Client: The target is a DUF1659 domain-containing protein from Selenomonas sp., possibly just one domain of it: MVVIPQRSRADDDRAALLRYKGGFIMEAKKEDKTCALKLKCVKGQTESGRDVYTMLTFSHVNPEVADGDMFEVAGLIGRLQEMTVADVVRADSASLVAE

The starting binder is a nanobody, numbered sequentially along its chain: QVQLVESGGGLVQAGGSLRLSCAASGRTSSIKVTGWFRQAQGKEREFVATIFVKVGIPYYTNSVKGRFTISRDDATNTVYLQMNSLKPEDTAIYYCAAAWQLTSLNIDSEGFYAYWGQGTQVTVSS

Where does it sit?

Consultant: Every structure and outcome here is a computed prediction, untested by experiment. The target site combines helical residues D69, E72, V73, L76, I77, R79 and L80, strand residues L37, F58 and S59, and loop residues H60, V61, N62 and V65.

In the binder's CDR2, F52 lies against target V73, L76 and I77, while K54 and V55 hydrogen-bond to target N62. Binder I57 reaches the strands, and Y59 meets target L80. CDR3 runs along the helical face from target E72 to L80.

Client: Call the best design so far the parent. What happens in trial 1, with binder substitutions I57R, Q101E and S104P?

Consultant: It scores far below the parent. Binder I57 sits among target L37, F58 and V61, where a charged arginine is probably hard to accommodate. Q101 has no stable contact, and S104 only grazes target R79. The variant cannot be placed reliably, and the substitutions cannot be judged separately.

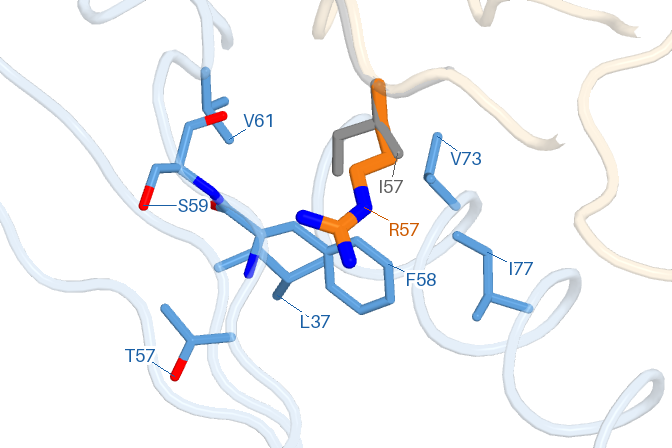
I57R overlaid on the parent's pose near target L37, F58 and V61, with the old side chain gray, the new one orange and target residues blue. In every panel, a dashed line is a polar contact in that particular model; the text goes by what most predictions agree on, which may be fewer bonds.

Client: Trial 2 changes CDR2 with K54G, V55L, G56R and I57T. How does it fare?

Consultant: It is predicted to weaken binding greatly. Glycine cannot make binder K54's salt bridge to target D69, and threonine brings a hydroxyl into I57's nonpolar surroundings. Leucine and arginine add bulk beside target N62 and H60. Any of these might matter, but no dependable pose emerges to show which.

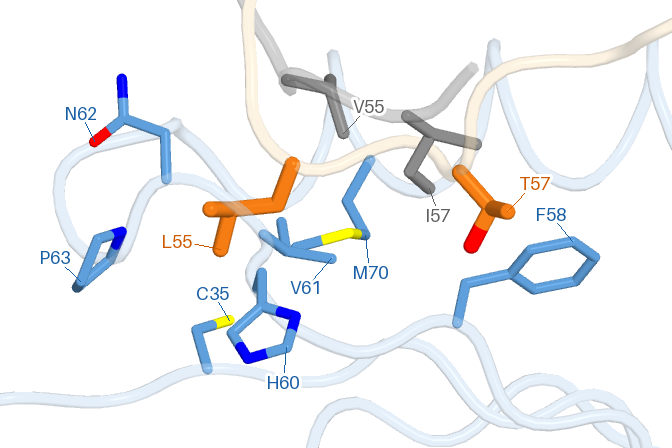
V55L and I57T overlaid on the parent's pose near target F58, H60, V61 and N62.

Client: What about Y59F alone, in trial 3?

Consultant: The modelled interaction gets weaker. Binder Y59 rests against target L80, and phenylalanine removes only its hydroxyl, yet the pose becomes uncertain. That hydroxyl has no identified bonding partner on the target, so the contacts leave the loss unexplained.

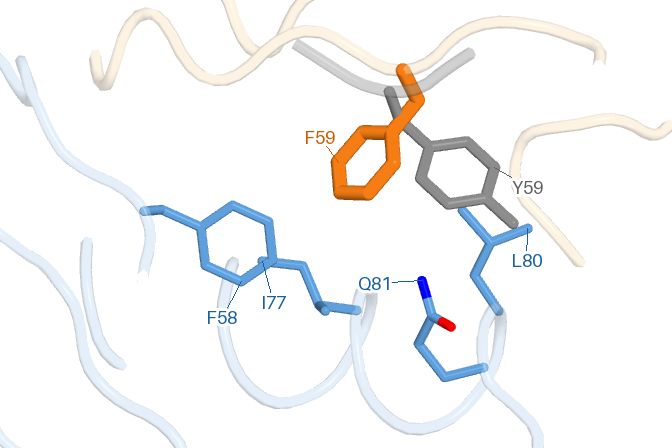
Y59F with target F58, I77, L80 and Q81.

Client: Trial 4 combines V55S, T103Y, L105Q and N106E. What is the result?

Consultant: This is expected to be a much weaker binder. In the parent, V55 nestles against target V65, D69 and V73, T103 and L105 bond to target R79 through backbone, and N106 touches target L80. The variant has no trustworthy placement. Serine may give up useful nonpolar contact, though the CDR3 changes could also be responsible.

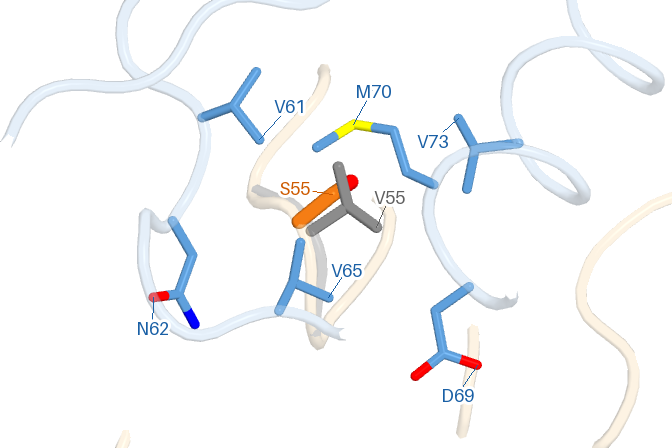
V55S overlaid on the parent's pose near target N62, V65, D69 and V73.

Client: And Y59H in trial 5?

Consultant: It scores below the parent. Histidine still reaches target L80, and binder I57 picks up target I77, but binder V55 loses target D69 and binder N106 loses L80. Together with Y59F, this suggests that a ring alone does not replace tyrosine's particular size and polarity.

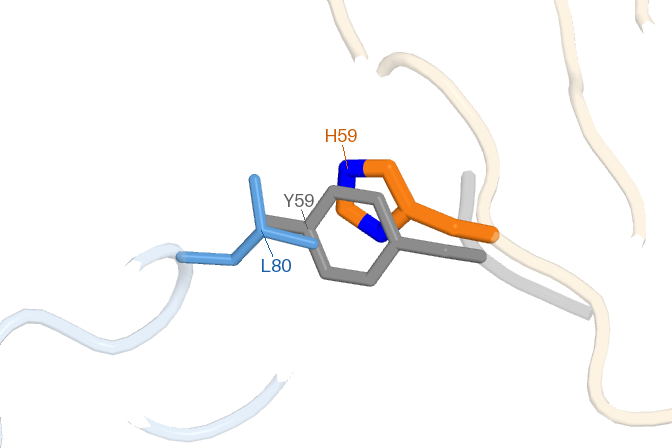
Y59H beside target L80.

Client: How do F52Y, Y59V and L105Y do in trial 6?

Consultant: Together they are expected to hurt. Binder Y52 keeps target V73 and L76 but loses I77, perhaps because a hydroxyl suits that greasy patch poorly. Binder V59 still touches target L80. Positions 103 and 105 both lose their backbone bonds to target R79, and new contacts elsewhere, such as binder S104 with target L76, apparently do not compensate.

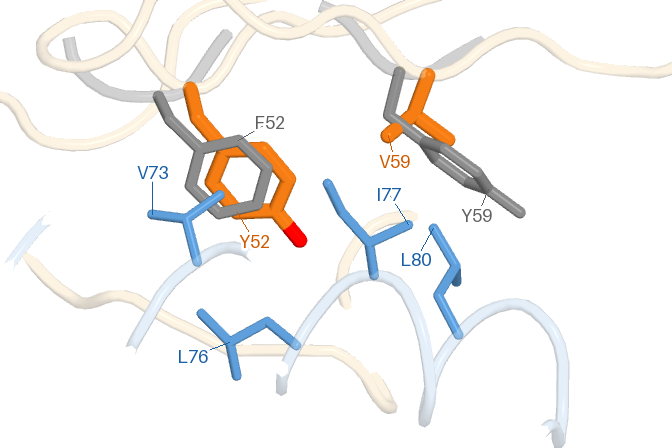
F52Y and Y59V with target V73, L76, I77 and L80.

Client: Trial 7 has K54L, T103D and N106Y. Where does it land?

Consultant: Far below the parent. Leucine cannot pair with target D69 as binder K54 does, aspartate adds charge where T103 bonds to target R79, and tyrosine adds bulk by target L80. With the placement unresolved, the lost salt bridge is only one possible cause.

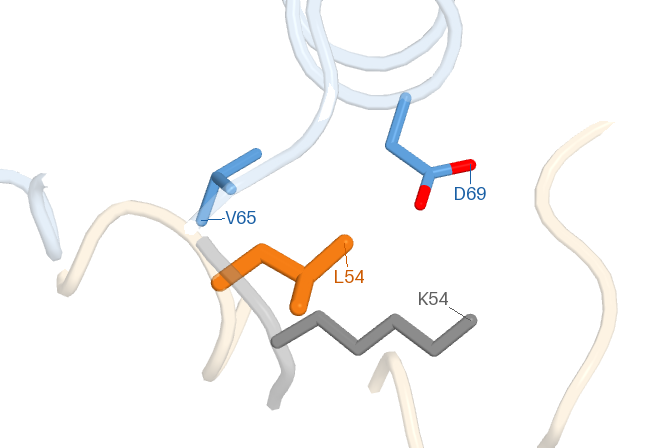
K54L near target V65 and D69.

Client: What does the single substitution V55K do in trial 8?

Consultant: It is predicted to weaken binding sharply. Binder V55 pairs its backbone with that of target N62 and tucks its side chain against target V65, D69 and V73. Lysine might seem a good partner for D69, but no convincing pose remains. The spot probably prefers something compact and nonpolar, which also fits the trials containing serine or leucine there.

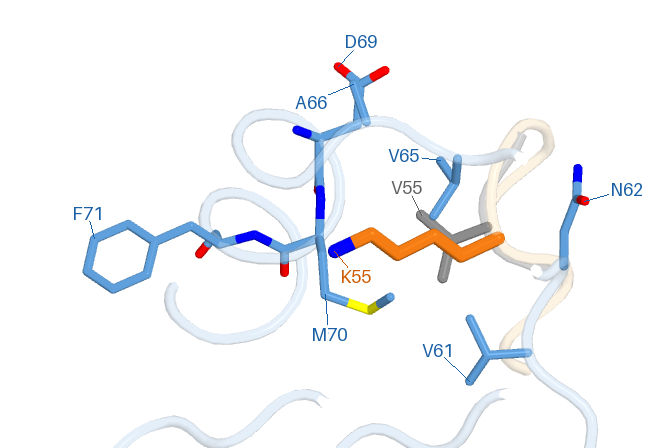
V55K overlaid on the parent's pose near target N62, V65 and D69.

Client: And trial 9, with Y59R, L105V and D108E?

Consultant: The modelled interaction gets much weaker. Arginine puts a flexible, charged chain where binder Y59's ring meets target L80. Valine branches close to the backbone that bonds to target R79, and glutamate lengthens D108, which only brushes L80. The resulting pose is too uncertain to apportion blame.

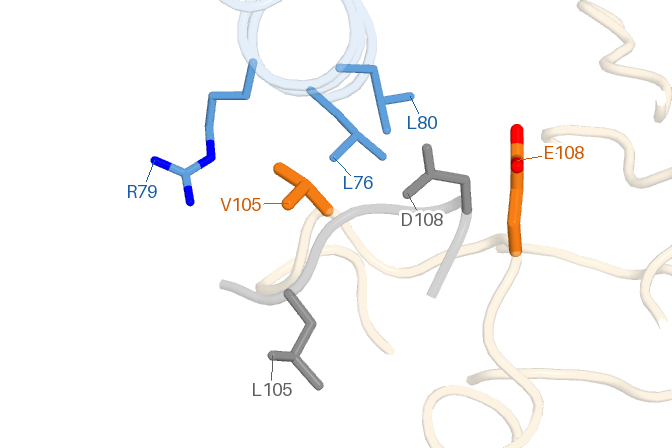
L105V and D108E near target L76, R79 and L80.

Client: Trial 10 is L102Y. What comes of it?

Consultant: It scores above the parent and takes its place. Binder Y102 contacts target E72 and L76, just as the leucine does. A broad ring with a polar tip plausibly suits this boundary between charged and nonpolar residues. The gain comes even though binder K54 loses its salt bridge to target D69 and binder V55 loses touch with that residue.

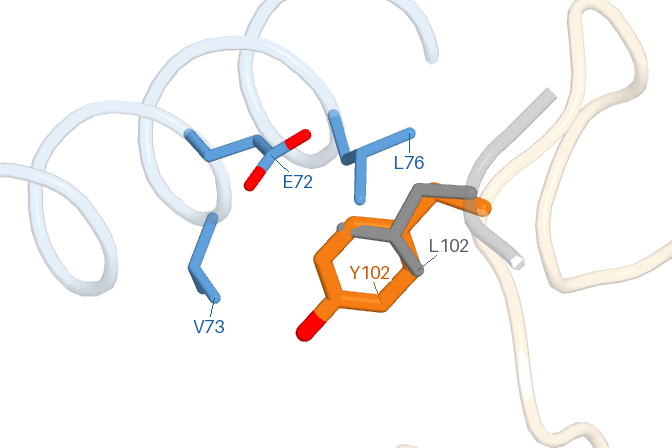
L102Y with target E72, V73 and L76.

Client: What about adding I57V, L105A and I107L in trial 11?

Consultant: They are predicted to strengthen binding, and all are carried forward. Binder V57 gives up target L37, keeps F58, V61 and I77, and gains V73. Binder A105 retains the bond to target R79, since a backbone bond needs no long side chain. Binder L107 stays on target L80, and Y59 now reaches target I77. The nonpolar surfaces may fit more snugly, but no substitution can be credited alone.

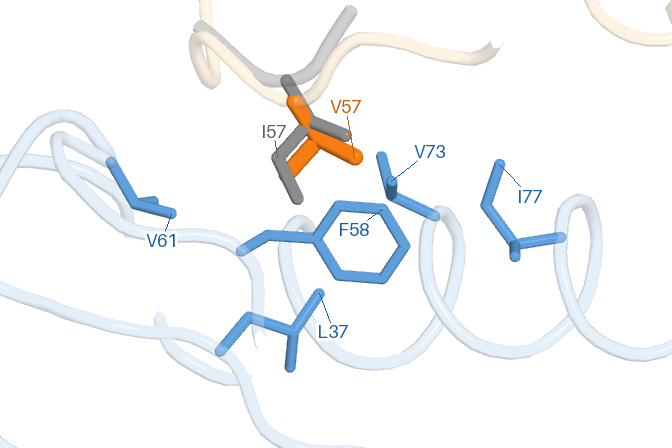
I57V among target L37, F58, V61, V73 and I77.

Client: How does trial 12 go, with V53I, S104G and N106L?

Consultant: It scores about level with the parent, which stays. Binder position 53 makes no lasting contact either way. L106 touches target R79 as well as L80, G104 gains a backbone bond to R79, and K54 regains its salt bridge. However, binder T103 and A105 lose their bonds to R79, so the changes may cancel out.

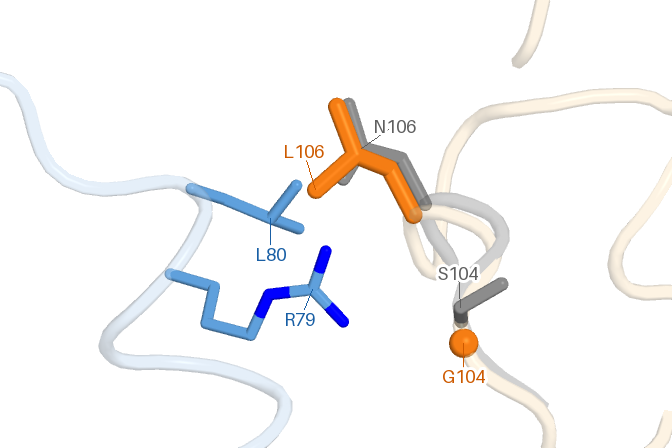
N106L and S104G with target R79 and L80.

Client: Trial 13 brings T34I, G56N, P58T and N106L. What is the prediction?

Consultant: This set is expected to help, and it becomes the parent. Binder G56 only skims target H60, whereas N56 hydrogen-bonds to its backbone. Binder L106 again extends from target L80 to R79, and K54's salt bridge returns, though A105 loses its bond to R79. Binder I34, in CDR1, has no stable target contact, and binder T58, like the proline, hardly meets target F58. The new bond is an appealing explanation, but it is not isolated.

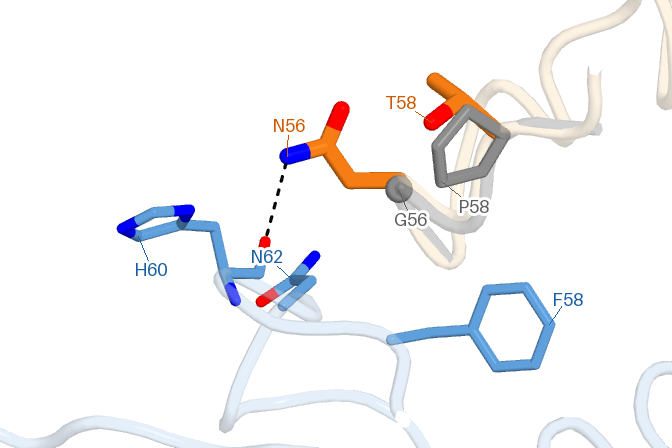
G56N and P58T near target F58, H60 and N62.

Client: And V53I, T103N and S104G in trial 14?

Consultant: Predicted binding is essentially unchanged, so the parent is kept. Binder I53 stays out of contact, and N103 loses threonine's faint touch on target L76 and R79. Position 104, which now bonds to R79 through backbone in the parent, does so with glycine too. Added contacts from binder V55 to target D69 and binder Y59 to target F58 bring no evident benefit.

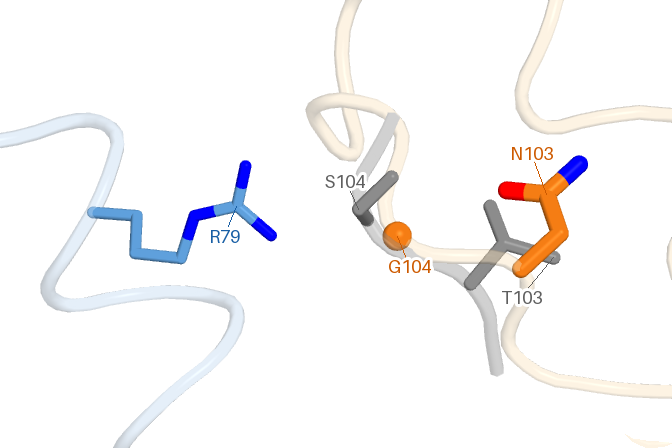
S104G and T103N beside target R79.

Client: What happens with Y59F, Y102W and L106F in trial 15?

Consultant: The variant scores far below the parent. Binder F59 keeps target I77 and L80, and W102 keeps target L76 while hydrogen-bonding to E72. Binder F106 holds target R79 but loses L80. These modest shifts do not explain so large a drop, although Y59F is also unfavorable alone in trial 3.

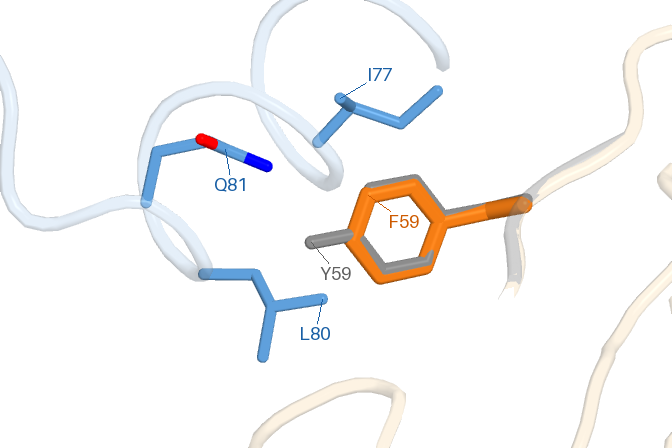
Y59F with target I77, L80 and Q81.

Client: Trial 16 makes F52I, K54R, Y59N and D108N. How does that compare?

Consultant: It is expected to be a far weaker binder. The binder gives up the ring of F52, against target V73, L76 and I77, and that of Y59, against I77 and L80. Arginine keeps K54's charge with a different shape, and asparagine neutralizes D108 beside target L80. Lost aromatic surface is a reasonable suspect, but there is no reliable pose to check it against.

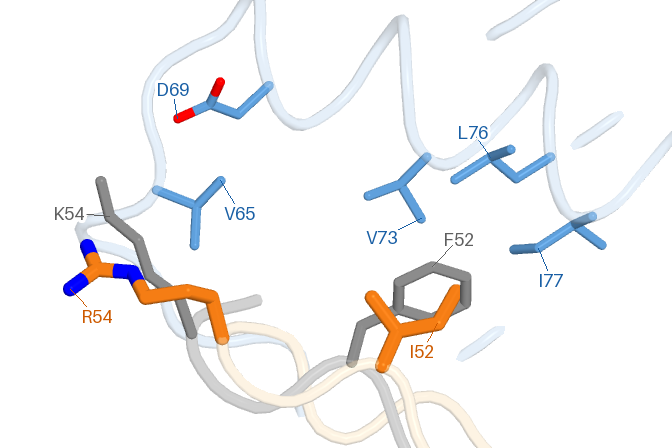
F52I and K54R near target V65, D69, V73, L76 and I77.

Client: Which design is best overall?

Consultant: The one from trial 13, which scores far above the start and has a confidently predicted interface. It carries T34I, G56N, I57V, P58T, L102Y, L105A, N106L and I107L: QVQLVESGGGLVQAGGSLRLSCAASGRTSSIKVIGWFRQAQGKEREFVATIFVKVNVTYYTNSVKGRFTISRDDATNTVYLQMNSLKPEDTAIYYCAAAWQYTSALLDSEGFYAYWGQGTQVTVSS

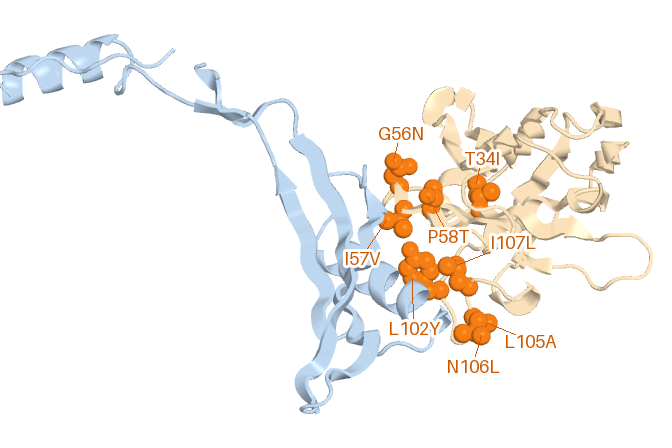
The final complex, with the target pale blue, the binder pale orange and side chains that differ from the start as orange spheres.

Client: So what does this target want from a binder?

Consultant: The predictions favor nonpolar coverage of its helical face, edged with hydrogen bonds. In the binder's CDR2, that means phenylalanine at 52 over target V73, L76 and I77, compact valines at 55 and 57, and tyrosine at 59 against target I77 and L80. Binder K54 pairs with target D69, K54 and V55 bond to target N62 through backbone, and N56 bonds to target H60.

In CDR3, they favor tyrosine at 102 across target E72 and L76, and leucines at 106 and 107 around target L80, with binder D108 and F112 also touching the helical face. Target R79 takes a backbone bond, from position 104 in the best design, where serine or glycine can serve.

They argue against lysine at binder position 55 and phenylalanine or histidine at 59. Polar residues at 57, replacements for F52 or K54, and large rings at 106 also look risky, though that evidence comes only from combined substitutions.